Designing an antibody Fv against an acyl carrier protein

The surface covered by this antibody was a largely helical patch on an acyl carrier protein from Magnetococcaceae, where acidic side chains lay beside hydrophobic ones. The structures were all models, and every effect on binding came from a calculation on the interface rather than from an experiment.

The target sequence: MSATDAAFTAIRETLSEIIANRGETPPEITLETSVRETVVLDSFEWAEFAIAIELKLGADPFDRMRERNADIHRVADIVALFDPA

The starting heavy and light variable domains: VH: DVQLQESGPSLVKPSQTLSLTCSVTGDSVADGDWSWIRKFPGNRLEYMGYVSFNGGTVYNPSLKSRISITRDTSKNQYYLDLNSVTTEDTATYYCANAPAYYWGQGTLVTVSA VL: DIVLTQSPATLSVTPGNSVSLSCRASQSVENHLHWYQQKSHESPRLLIKFASFRDSGIPSRFSGSGSGTDFTLSINSVETEDFGMYFCQQLDRLSSTFGGGTKLEIK

Residues are numbered sequentially along each chain, not by an antibody scheme, and those of the binder are marked heavy or light. On the target, the helical part of the patch ran from S43 through F44, E45, A47, E48 and I51 to E54 and L55, with D42 and D60 in nearby loops. A script chose the edits, and each step was compared with the current lead, which at first was the starting design.

Step 1. The edit light H32→D, in CDR-L1, reduced predicted binding. The histidine had only grazed target E48, and the aspartate variant could not be placed with confidence. An acid facing a glutamate would be expected to repel it, so even this marginal contact may have been sensitive to charge.

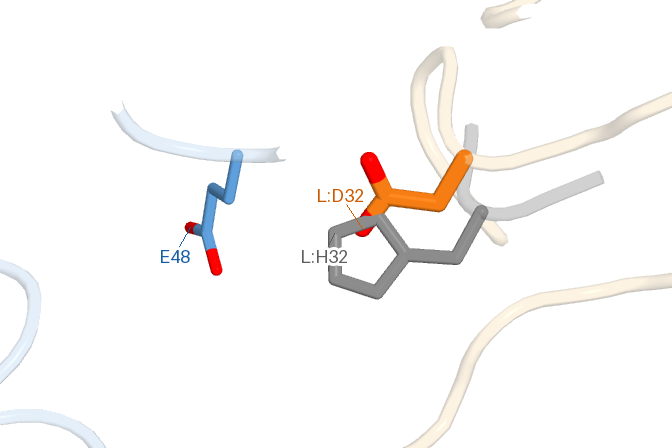
Light H32→D beside target E48, with the old side chain in gray, the new one in orange and target residues in blue. Throughout, dashed lines are the polar contacts of just the one model drawn; a bond that most other predictions lack is treated as absent in the text.

Step 2. With light K49→Y, at a framework position next to CDR-L2, predicted binding was reduced. The lysine had formed a salt bridge with target D60, whereas the variant gave no reliable pose. Tyrosine carries no positive charge, and losing that pairing was the likely cost. A residue outside the CDRs could evidently be part of the interface.

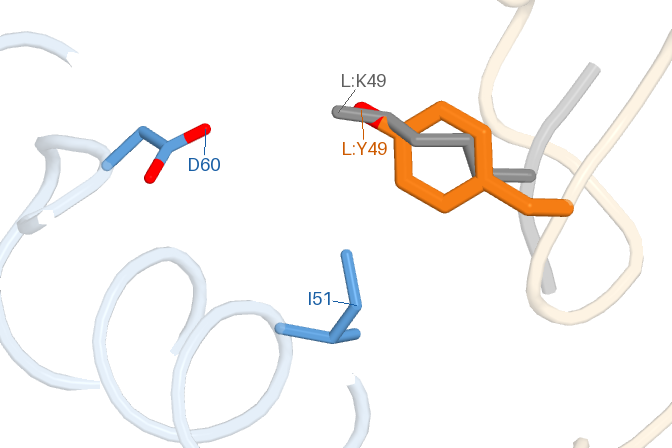
Light K49→Y, shown with target I51 and D60.

Step 3. Heavy F53→V, in CDR-H2, lowered predicted binding. The phenylalanine had rested against target V40. Valine is also hydrophobic, but it is much shorter and may have been unable to cover the same surface, although the model was too uncertain to show this.

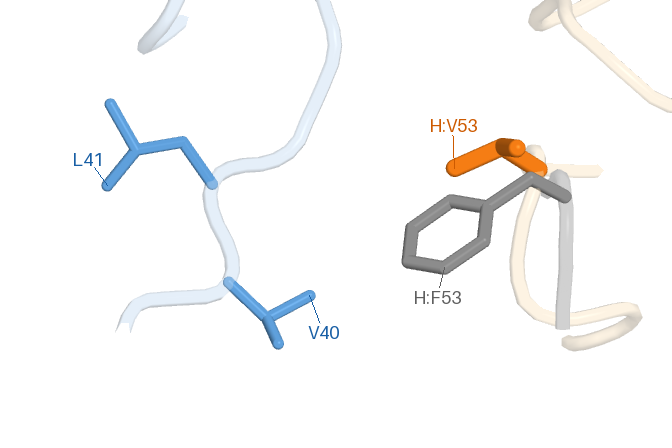
Heavy F53→V overlaid on the earlier design's pose, near target V40 and L41.

Step 4. The edit heavy D33→A, in CDR-H1, left predicted binding reduced. The aspartate had lain against target S43 and hydrogen-bonded to both its side chain and its backbone. No dependable pose emerged with alanine, whose methyl group can make no hydrogen bonds. The result suggested that the target serine needed a polar partner here.

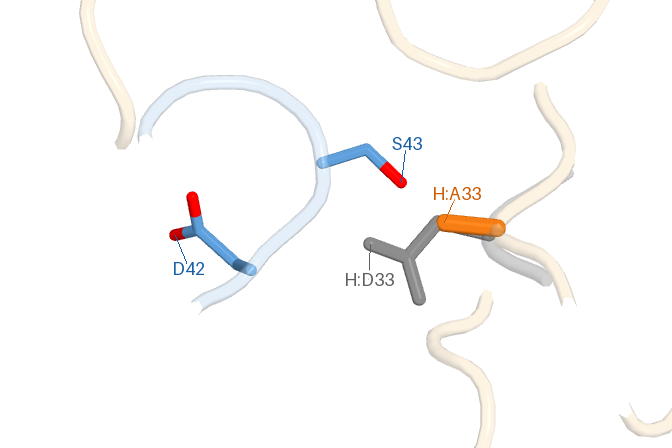
Heavy D33→A superimposed on the earlier design's pose, with target D42 and S43.

Step 5. Heavy F53→Y reduced predicted binding. The ring that had contacted target V40 was retained and only a hydroxyl was added, yet the variant's placement was uncertain. A hydroxyl takes up room and is costly to bury without a partner. Either could have mattered, and being aromatic was apparently not enough.

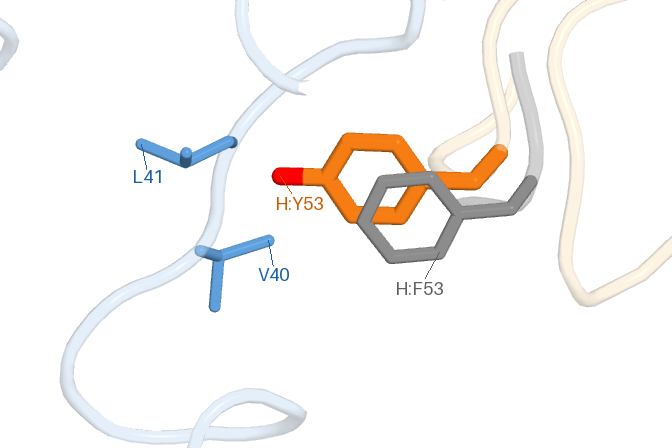
Heavy F53→Y next to target V40 and L41.

Step 6. When heavy D33→N was tried, predicted binding fell, and the model did not settle on a trustworthy arrangement. Asparagine is about the size of aspartate, but it is neutral and replaces an accepting oxygen with a donating nitrogen group. Taken with the alanine result, this suggested that the hydrogen bonds to target S43 depended on a carboxylate in particular.

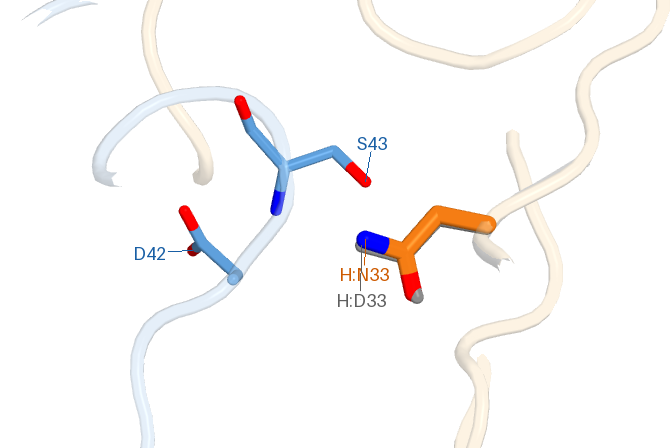
Heavy D33→N laid over the earlier design's pose, beside target D42 and S43.

Step 7. Light F53→I, in CDR-L2, brought a reduction in predicted binding. This phenylalanine had lain across target I51 and L55, hydrophobic neighbours one helical turn apart. Isoleucine kept the greasy character, but a compact, branched side chain may have spanned them less well than a flat ring. Its own contacts could not be established.

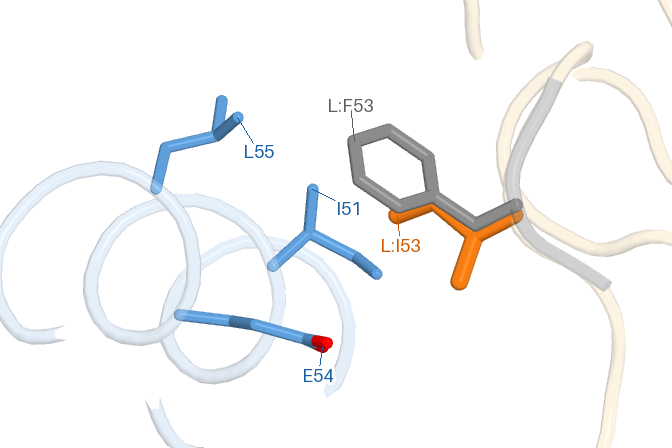
Light F53→I placed on the earlier design's pose, with target I51, E54 and L55.

Step 8. For light D92→G, in CDR-L3, predicted binding was reduced. The aspartate had merely brushed target F44, and the glycine variant had no convincing pose, so the contacts did not explain the loss. One possibility was that glycine loosened a loop whose neighbouring residues, light L91 and R93, both touched the target.

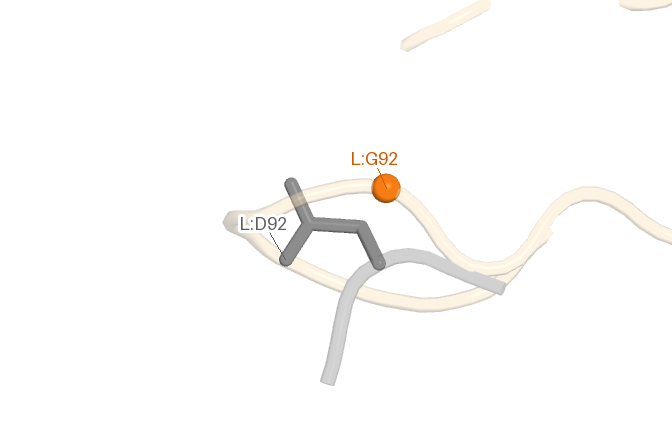
Light D92→G overlaid on the earlier design's pose, with no target residue close enough to be drawn.

Step 9. Light R93→I, also in CDR-L3, reduced predicted binding. The arginine had made a salt bridge with target D42 while lying against both D42 and F44. How the isoleucine variant would sit remained unclear. It could offer hydrophobic surface, but it lacked the reach and positive charge that probably suited this acidic edge of the patch.

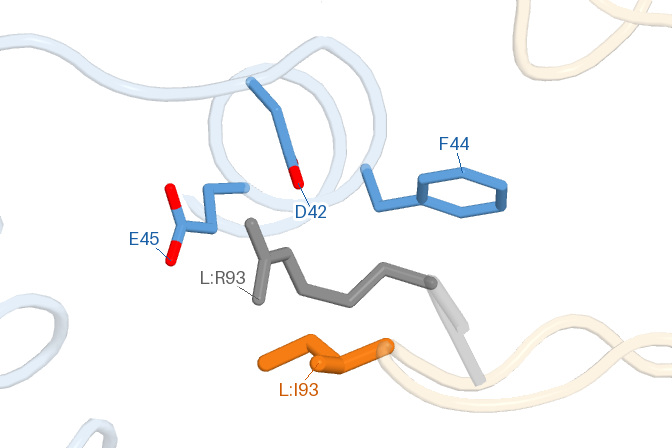
Light R93→I among target D42, F44 and E45.

Step 10. With heavy F53→M, the design came out with reduced predicted binding. The phenylalanine's contact with target V40 gave way to a model too uncertain to interpret. Methionine is long and nonpolar, but flexible. Since valine, tyrosine and methionine had all fallen short, the position seemed to prefer the particular shape of a plain phenyl ring.

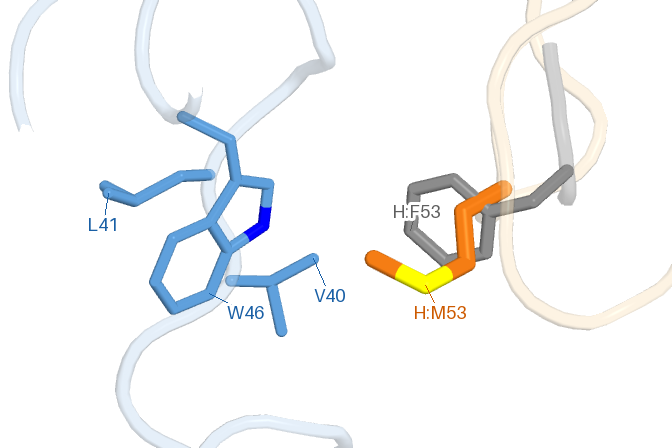
Heavy F53→M, shown with target V40, L41 and W46.

Step 11. The edit light F53→M lowered predicted binding, and no secure pose was found. Methionine should have had the length to approach target I51 and L55, but it lacked the broad, rigid face that phenylalanine had laid on them. As with isoleucine, hydrophobicity alone appeared insufficient.

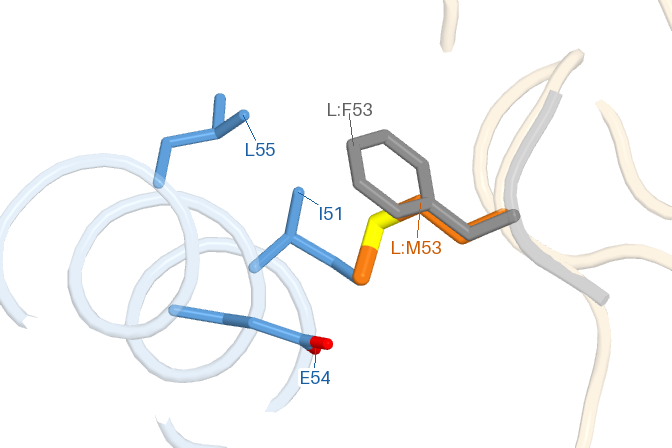
Light F53→M superimposed on the earlier design's pose, near target I51, E54 and L55.

Step 12. After light F53→Y, predicted binding was reduced. Tyrosine preserved the ring that had covered target I51 and L55, but its position could not be trusted. Across isoleucine, methionine and tyrosine, the simplest reading was that this site wanted a side chain both flat and wholly nonpolar. The starting design was still the current lead.

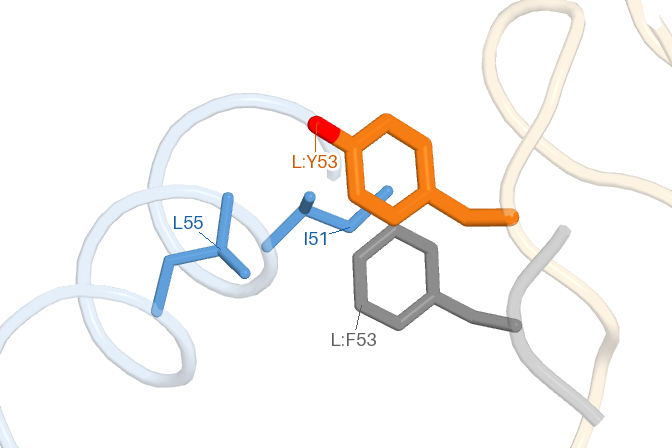
Light F53→Y facing target I51 and L55.

Step 13. Light L94→S, in CDR-L3, improved predicted binding. Neither the leucine nor the serine made a persistent contact with the target. The gains appeared on the other chain, where heavy F53 now touched target D42 and heavy Y101 touched target A47. The effect therefore seemed indirect. A small polar residue may have let the loop or the whole Fv settle differently, though the contacts did not reveal how. This variant became the current lead.

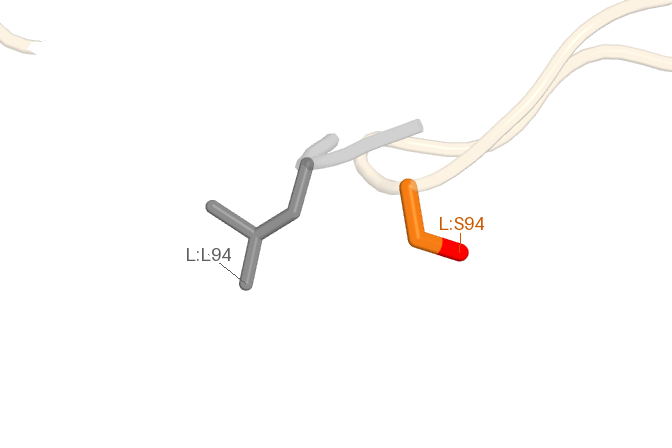
Light L94→S, with no target residue near enough to be drawn.

Step 14. With light F50→W, in CDR-L2, predicted binding was greatly reduced. The phenylalanine had nestled against target A47, E48 and I51, in the middle of the helical patch, and the tryptophan variant yielded no credible pose. Its larger double ring may have been too bulky for a place where the helix already sat close. The current lead was kept.

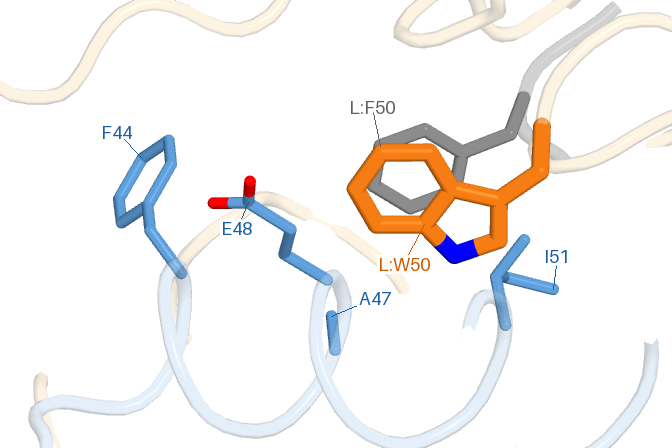
Light F50→W against target F44, A47, E48 and I51.

Step 15. Heavy D33→E gave improved predicted binding. Like the aspartate, the glutamate lay against target S43 and hydrogen-bonded to its side chain and backbone, and it too sat close to the like charge of target D42. It added a hydrogen bond from its own backbone to S43 and a contact with target F44, while light R93 lost its packing against target E45.

Alanine and asparagine had both removed the carboxylate, whereas glutamate kept it on a longer arm. The inference was that the acid's hydrogen bonds were worth the nearby repulsion, and that extra length allowed a better fit. The edit joined light L94→S in the current lead.

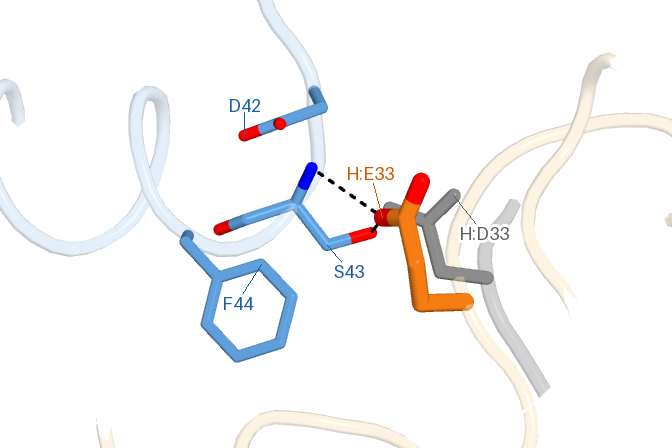
Heavy D33→E, shown with target D42, S43 and F44.

Step 16. The edit heavy P99→L, in CDR-H3, greatly improved predicted binding. In the current lead, the proline had touched target S43 and A47. Leucine kept these contacts and reached target F44 as well. Its longer nonpolar side chain probably filled the space beside that ring more fully, and removing proline may also have freed the loop's backbone. The hydrogen bond from the backbone of heavy E33 to target S43 disappeared, so that bond was apparently dispensable. The leucine was carried forward in the current lead.

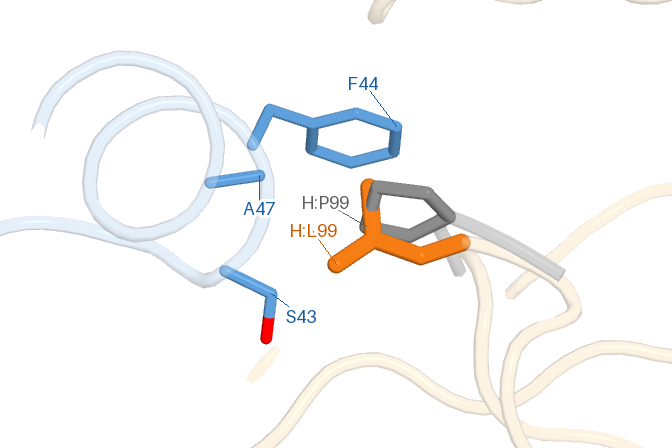
Heavy P99→L beside target S43, F44 and A47.

Step 17. Light R93→G sharply reduced predicted binding. By this point the arginine formed salt bridges with target D42 and E45 and leaned on target F44. Glycine retained only a glancing contact with F44, and the binder shifted on the target. Heavy E33 no longer sat near target D42, but any relief from that repulsion did not make up the loss. Together with the isoleucine result, this pointed to the long, positive side chain as an anchor, and the arginine stayed.

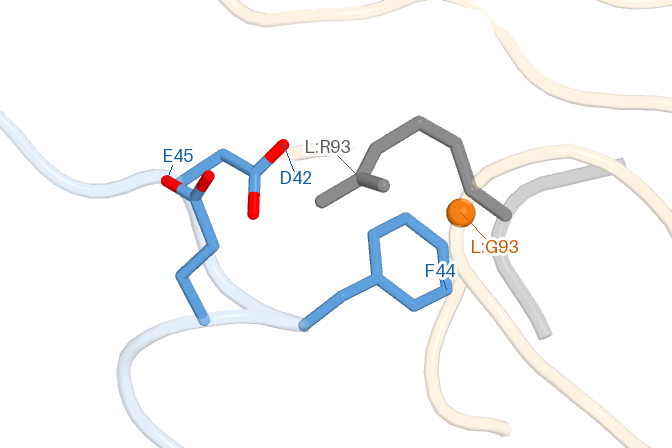
Light R93→G, shown with target D42, F44 and E45.

Step 18. With heavy G32→S, in CDR-H1, predicted binding was essentially unchanged. The glycine had scarcely reached target S43, and the serine made a hydrogen bond to it. A new hydrogen bond need not bring a net gain, since polar groups give up water to form it, and heavy E33 already engaged that target residue. The edit was not kept.

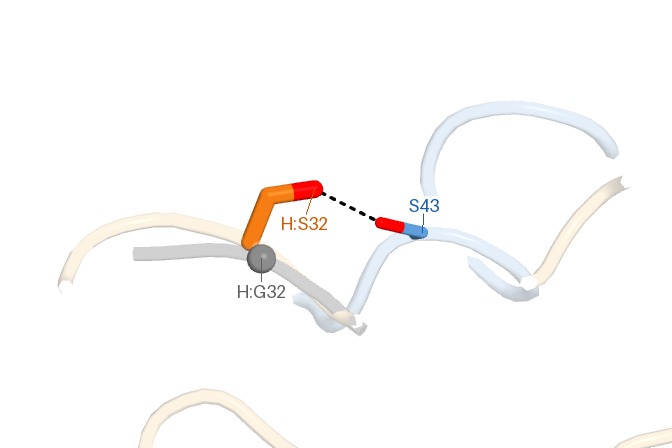
Heavy G32→S next to target S43.

The best design overall was the lead from step 16, which combined light L94→S, heavy D33→E and heavy P99→L. Its predicted binding was greatly improved over the start, although the modelled interface was only moderately confident.

Its sequences: VH: DVQLQESGPSLVKPSQTLSLTCSVTGDSVADGEWSWIRKFPGNRLEYMGYVSFNGGTVYNPSLKSRISITRDTSKNQYYLDLNSVTTEDTATYYCANALAYYWGQGTLVTVSA VL: DIVLTQSPATLSVTPGNSVSLSCRASQSVENHLHWYQQKSHESPRLLIKFASFRDSGIPSRFSGSGSGTDFTLSINSVETEDFGMYFCQQLDRSSSTFGGGTKLEIK

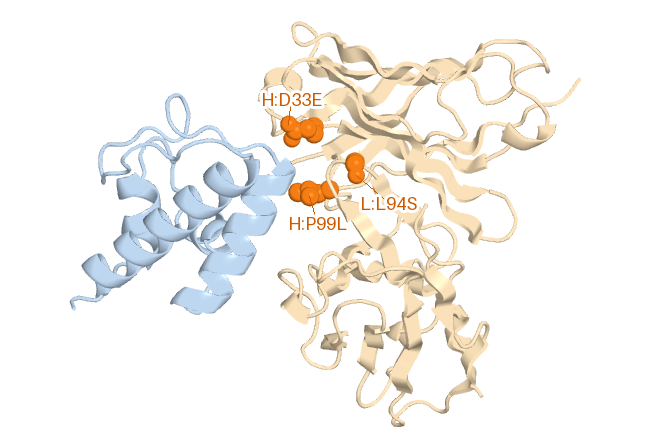
The whole final complex, with the target in pale blue, the binder in pale orange and the side chains that differ from the start as orange spheres.

What the predictions favored for this target was close nonpolar packing along the helix, bordered by well-matched polar groups. Target F44 was surrounded by heavy Y50, A98 and L99 and light L91 and R93. Of these, leucine at heavy 99 brought the largest predicted gain, while heavy Y50, heavy A98 and light L91 were never varied. Phenylalanine was preferred at light 50, over target A47, E48 and I51, and at light 53, over target I51, E54 and L55. It was also preferred at heavy 53, which finally rested on target D42.

Around that core, the predictions favored a carboxylate at heavy 33 for target S43, with glutamate ahead of aspartate. They favored positive side chains opposite the target's acids: light R93 for D42 and E45, and light K49 for D60. Histidine at light 32 ended up hydrogen-bonded to target E48, and serine was preferred to leucine at light 94 despite making no steady contact.

The changes the models argued against were removing those charges, placing an acid opposite target E48, putting glycine at light 92 or 93, and trading the interface phenylalanines for the aliphatic or larger aromatic residues tried. Many of those variants lacked a reliable pose, so the predicted preferences were firmer than the structural reasons offered for them.